Biochemist: The target is the phosphocarrier protein HPr from Enterococcus faecalis.

Target sequence: MEKKEFHIVAETGIHARPATLLVQTASKFNSDINLEYKGKSVNLKSIMGVMSLGVGQGSDVTITVDGADEAEGMAAIVETLQKEGLAE

Starting minibinder: NKKSSSSGLSPEDWLEIFRENKDDLKAGFKEIKKETGDVDKVRKMIDNIKDEAGNEEIEELLDEILDEVLNDDDDDG

Predicted complex (target, then binder):
């Protein structure tokens, strides 16, 4: 299991556009991928799940990737978060 | 309310969210279409959302989004 904490810096937080991109990235992998915020955990392969969290700028979130391809999955998610300017 | 919510948001709340984020959703799906070159991927993602929502008004809005993603490309003459 890979587990990492991220600080969201995007002005709009994780809104619909970045949510679609994260979900597309997560869907490439067979691992179980979850996004946790304020004690709520959602499937990162679900656009509605991700959007339901209401993650805003300055939020701290935790992503877990658990499966055979967990290392690749986490790396891809980190890359997407950075490319879209969501975290850091 | 007629039913208890399982996701913490009502269908009406979700419809509002999708309406407010329609342009952002389109932008995300256009990016995926451009990056993958695969409109079936976008259709499947939208189909999954429809199944999760289970709401006719949201499904119609997602159909509008899909239609615009498929037809709003600069690649048509």
């Amino acid at each position: 299991m890979e587990k990492k904490e991220f600080h969201i810096v995007a002005e709009t937080g994780i809104h619909a556009r970045p949510a679609t991109l994260l979900v597309q990235t997560a869907s490439k992998f067979n691992s179980d991928i979850n996004l946790e915020y304020k004690g709520k955990s959602v499937n990162l392969k679900s656009i509605m799940g991700v959007m339901s969290l209401g993650v805003g700028q300055g939020s701290d979130v935790t992503i877990t990737v658990d499966g055979a391809d967990e290392a690749e999955g986490m790396a891809a998610i980190v890359e997407t978060l950075q490319k879209e300017g969501l975290a850091e | 309310n007629k039913k208890s919510s399982s996701s913490g948001l009502s269908p009406e709340d979700w419809l509002e969210i999708f309406r407010e984020n329609k342009d952002d959703l389109k932008a995300g799906f256009k990016e995926i279409k451009k990056e993958t070159g695969d409109v079936d991927k976008v259709r499947k993602m939208i189909d999954n959302i429809k199944d999760e929502a289970g709401n006719e008004e949201i499904e119609e809005l997602l159909d509008e989004i899909l239609d615009e993603v498929l037809n709003d490309d600069d690649d048509d003459g």

Structural biologist: All structures and outcomes here are computed predictions, with no experiment behind them.

Biochemist: The first trial is S7Y, in the binder's N-terminal loop. What happens?

Structural biologist: The design is predicted to bind more tightly and becomes the parent, the design that further edits build on. Serine has no stable contact, whereas tyrosine lies against target V42, M48, G49 and S52 and hydrogen bonds to S46. The gain probably comes from a ring that covers nonpolar surface while its hydroxyl finds a polar partner.

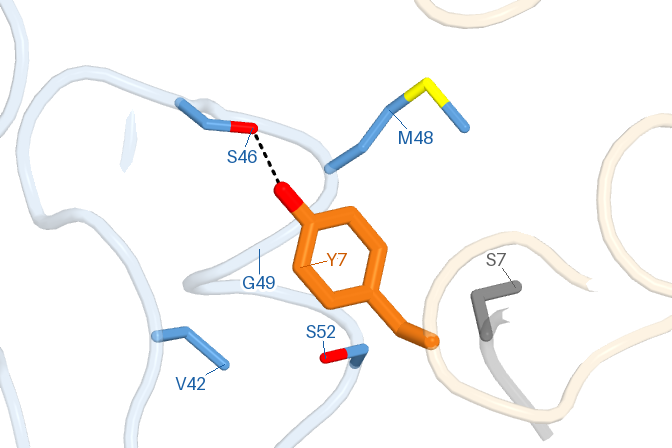
S7Y with target V42, S46, M48, G49 and S52, showing the old side chain in gray, the new in orange and target residues in blue. Dashes in these pictures mark polar contacts in a single prediction; the text follows the consensus of the predictions, so the two can differ.

Biochemist: What about S6I, next door?

Structural biologist: Predicted binding is about the same, so the parent stays. Isoleucine rests on target M48, which serine only grazes. Binder L9 and D24 gain packing against target S52 and H15 respectively, while binder W14 loses target M51 and binder M45 loses target V23. These shifts may cancel out.

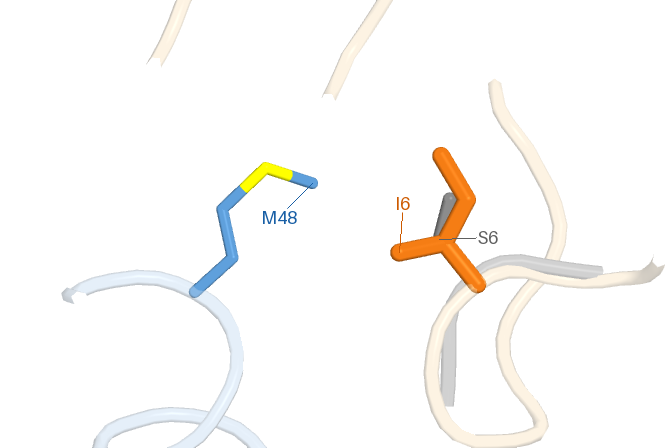
S6I beside target M48.

Biochemist: And D24I, in helix 1?

Structural biologist: It is expected to hurt greatly and is dropped. Aspartate hydrogen bonds to target H15 and sits against A16 and R17. The isoleucine design cannot be placed reliably, so its contacts are unknown. A small acidic residue plausibly suits this histidine and arginine neighborhood better than a branched hydrocarbon.

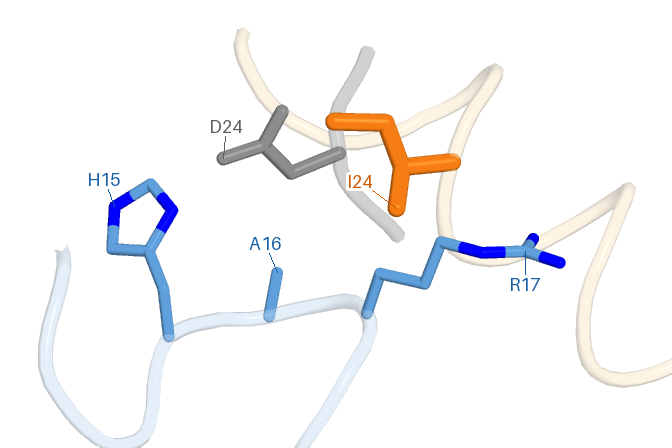
D24I with target H15, A16 and R17.

Biochemist: How do K2P and S10T in the loop fare with N21E in helix 1?

Structural biologist: They give a slightly better predicted binder, and all three carry forward. Neither loop position engages the target before or after. Binder E21 keeps asparagine's contacts with target A16 and M51 and adds a hydrogen bond to the A16 backbone. Its longer reach may explain the gain, though the trial does not separate the edits.

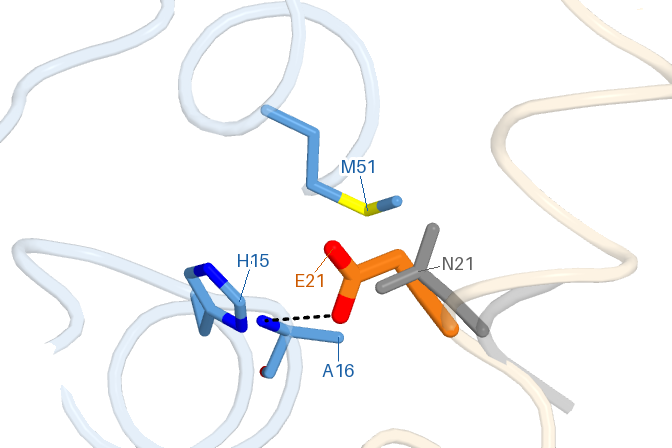
N21E with target H15, A16 and M51.

Biochemist: Suppose the loop reverts through Y7S while helix 1 takes E31R?

Structural biologist: That design is predicted to bind far more weakly and is set aside. Serine gives up all the tyrosine's contacts, including a backbone hydrogen bond to target K40. Binder position 31 still touches target L21, but trades a salt bridge with target R17 for one with E84, previously a nearby like charge. Among other shifts, binder D24 picks up a salt bridge to R17. Given the first trial, I suspect the missing ring, but the arginine may contribute.

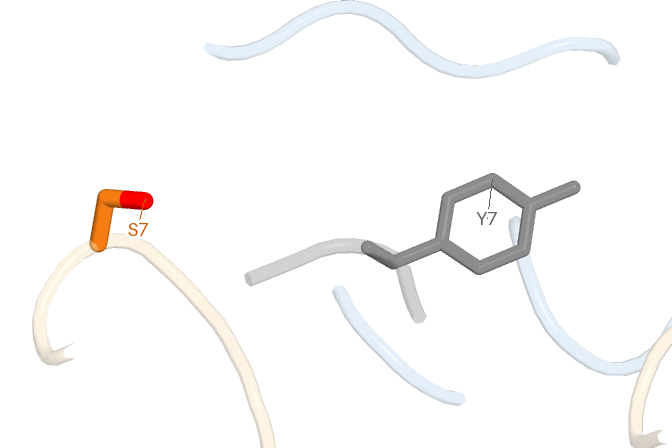
Y7S, with the old binder overlaid on the new pose and no target residue near enough to draw.

Biochemist: What does D24V do in helix 1?

Structural biologist: It makes a much poorer predicted binder, so aspartate stays. Valine touches target A16 and R17, as aspartate does in this parent. Elsewhere, binder E31 loses its salt bridge to R17, and binder E21 and F29 lose target M51 and T20 respectively, although binder E35 gains a hydrogen bond to target Q24. Filling the space seems insufficient here, and charge or shape probably matters.

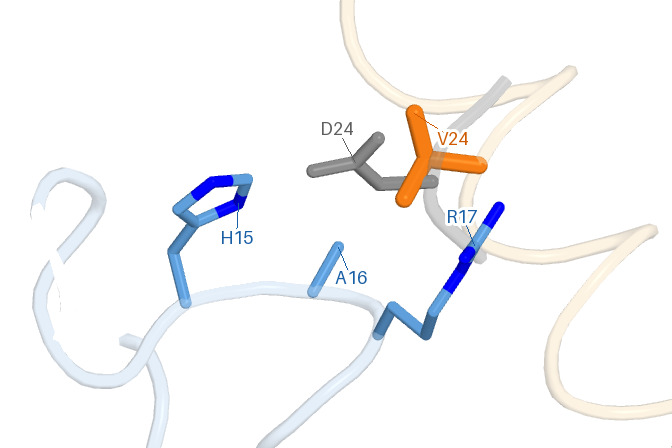
D24V with target H15, A16 and R17.

Biochemist: In helix 2, what about M45F with E52V?

Structural biologist: The pair is expected to hurt badly and is not kept. Phenylalanine retains methionine's contacts with target V23 and Q24 and adds T20 and I47, but binder F29 loses target I47 and binder I32 loses target L21. Valine stays against target M48 but cannot make glutamate's hydrogen bond to target S46. Crowding by the ring, the missing bond, or both could be responsible.

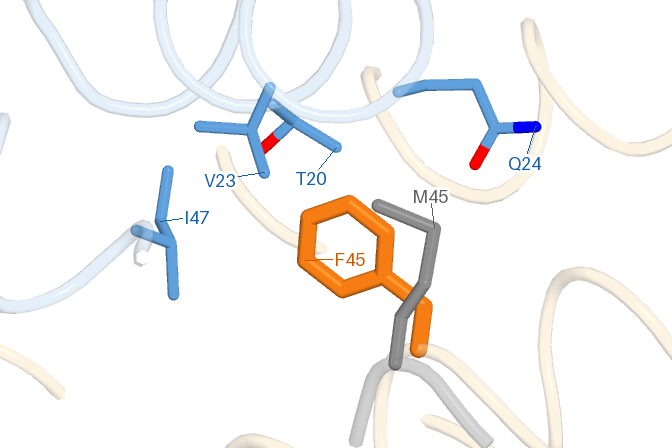
M45F with target T20, V23, Q24 and I47.

Biochemist: And E21Y with E31M, both in helix 1?

Structural biologist: This is expected to be a weaker binder, so both glutamates remain. Tyrosine touches target A16 but loses the backbone hydrogen bond and the M51 contact. Methionine keeps target L21 without the salt bridge to R17, and binder D24 stops packing against A16 and R17. Removing two acidic groups near that arginine may be the cost, though their shares are unclear.

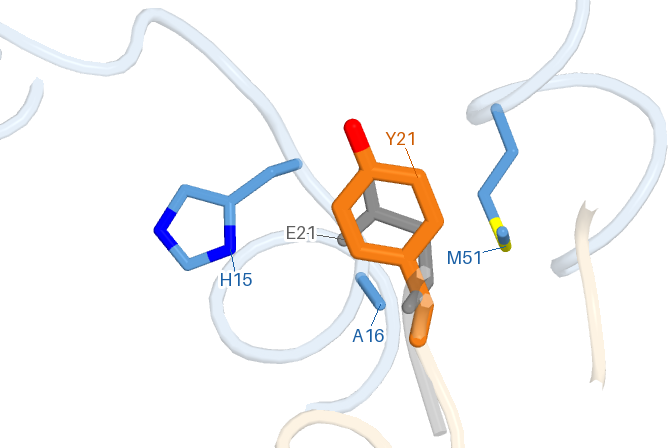
E21Y with target H15, A16 and M51.

Biochemist: What comes of V39P and I49L in helix 2, plus D67E in helix 3?

Structural biologist: Expected binding hardly changes, and the parent stands. Binder positions 39 and 67 make no lasting target contact in either form. Leucine meets target I47 and M48 just as isoleucine does, although binder A53 loses M48. This nonpolar patch appears to accept a similarly sized hydrophobic residue.

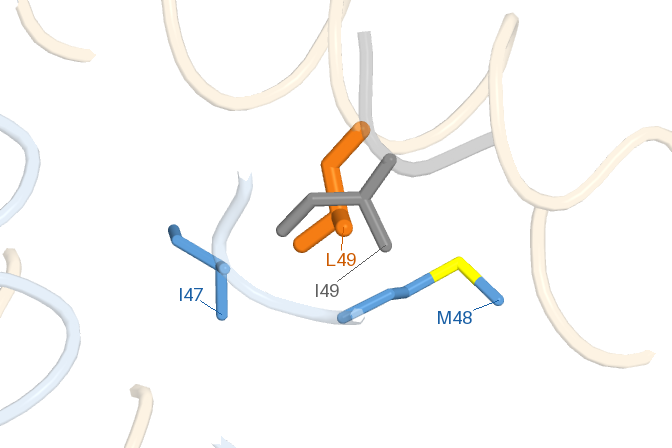
I49L with target I47 and M48.

Biochemist: How about N1G at the N-terminus with A27E in helix 1?

Structural biologist: Together they are predicted to bind slightly more tightly, giving the new parent. Binder position 1 remains free of steady contacts, and position 27 only brushes target R17 before and after. Extra negative charge near arginine could help, but the contacts do not explain the gain.

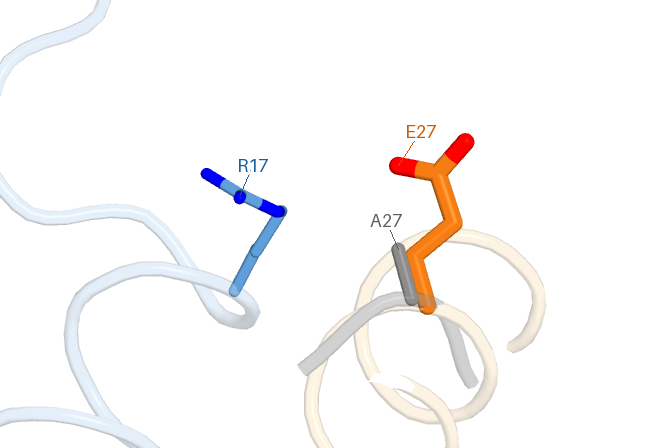
A27E beside target R17.

Biochemist: And S5E in the loop with D40N in helix 2?

Structural biologist: Predicted binding is essentially level, so neither is adopted. Neither position holds onto the target with either residue. The backbone hydrogen bond from binder Y7 to target K40 disappears, which suggests that it contributes little.

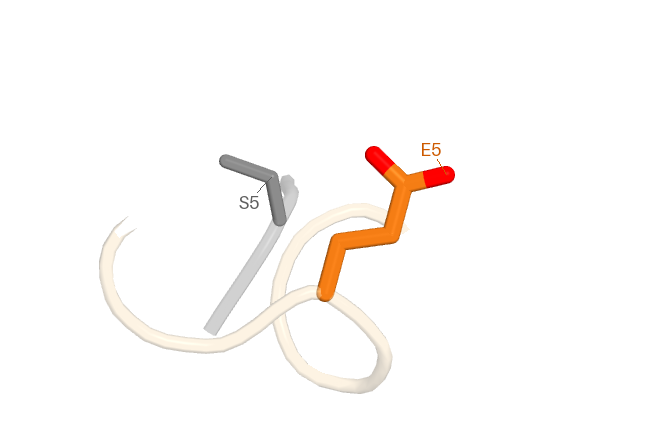
S5E, with no target residue close enough to show.

Biochemist: What happens with E31I in helix 1 and I49A and A53W in helix 2?

Structural biologist: The result is a far poorer predicted binder and is discarded. In the parent, E31 pairs with target R17, I49 lies against target I47 and M48, and A53 also meets M48. No trustworthy arrangement emerges for the variant. Lost charge, a cavity left by alanine and crowding by tryptophan are all plausible causes, and none is isolated.

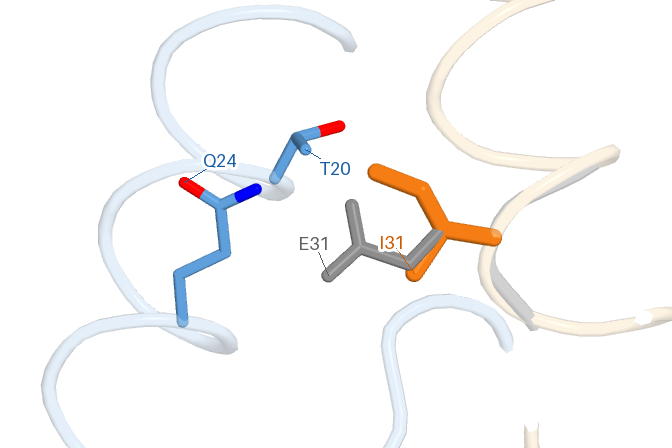
E31I with target T20 and Q24, the old binder overlaid on the new pose.

Biochemist: What about W14L and E27Y in helix 1?

Structural biologist: They are expected to give a much weaker binder, so the parent is retained. Tryptophan spans target M48 and S52, while leucine reaches only M48. The new tyrosine settles against target R17, which glutamate merely skims. Binder Y7 also shifts toward target K40 and S41, losing its M48 contact and its hydrogen bonds to S46 and K40. The large indole may help seat the loop, but E27Y could share the blame.

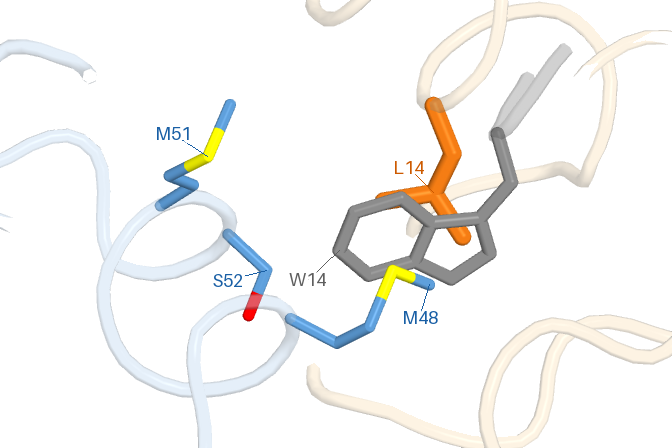
W14L with target M48, M51 and S52.

Biochemist: And D24F in helix 1 with M45W in helix 2?

Structural biologist: That combination is predicted to bind much more weakly and is rejected. The parent's D24 hydrogen bonds to target H15 and touches A16, while its M45 rests on target Q24. The variant's placement is too uncertain to assign contacts. The result fits the other hydrophobic replacements of D24, so it says little about the tryptophan alone.

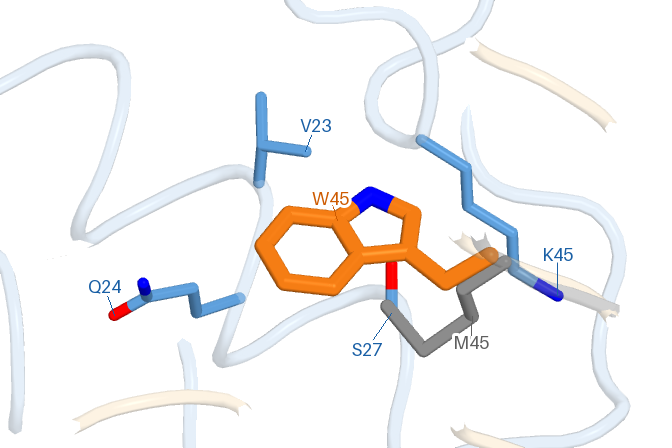
M45W with target V23, Q24, S27 and K45, the old binder overlaid on the new pose.

Biochemist: What does E16R do in helix 1?

Structural biologist: It is expected neither to help nor to hurt, and is not carried forward. Neither side chain makes a persistent target contact, which probably explains why reversing the charge matters so little.

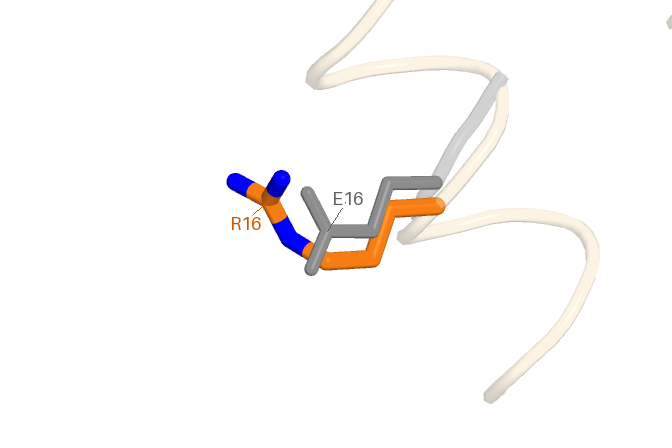
E16R, with no target residue within drawing range.

Biochemist: Which design is best overall?

Structural biologist: The one carrying N1G, K2P, S7Y, S10T, N21E and A27E. It is predicted to bind far more tightly than the start, and its interface is modelled with confidence.

Final sequence: GPKSSSYGLTPEDWLEIFREEKDDLKEGFKEIKKETGDVDKVRKMIDNIKDEAGNEEIEELLDEILDEVLNDDDDDG

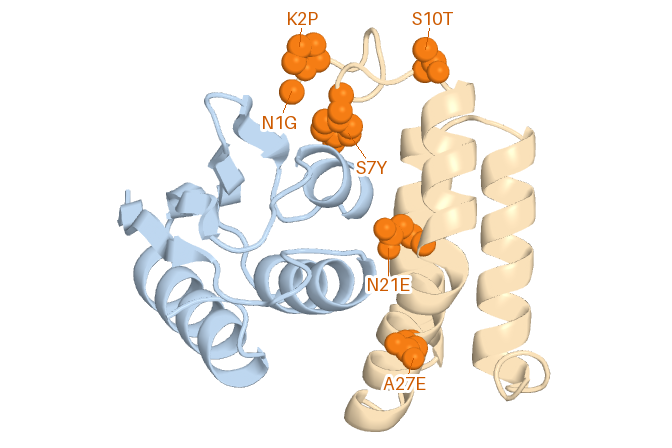
The whole final complex, with the target pale blue, the binder pale orange and side chains that differ from the start as orange spheres.

Biochemist: So what does this target want from a binder?

Structural biologist: The predictions favor nonpolar cover around target I47 and M48, supplied by binder Y7, W14, F18, F29, I49 and A53, with hydrogen bonds from binder Y7 and E52 to target S46. Tyrosine at position 7 is the only gain traced to a single edit. A large aromatic seems preferred at 14, and either isoleucine or leucine appears to serve at 49. Binder L25, I32 and M45 extend the packing along the target helix from A16 to Q24.

Around target H15, A16 and R17, the predictions favor acidic side chains. The evidence is clearest for binder D24, where either isoleucine or valine alone is very costly. Support for glutamate at binder positions 21 and 31, and more faintly 27, comes only from combined edits.

They argue against hydrophobic residues at binder position 24 and, less certainly, against bulky rings at 45 or 53, shrinking 14 or 49, and removing the polar group at 52. Extra contacts alone do not ensure tighter predicted binding, since a new side chain may unsettle its neighbors.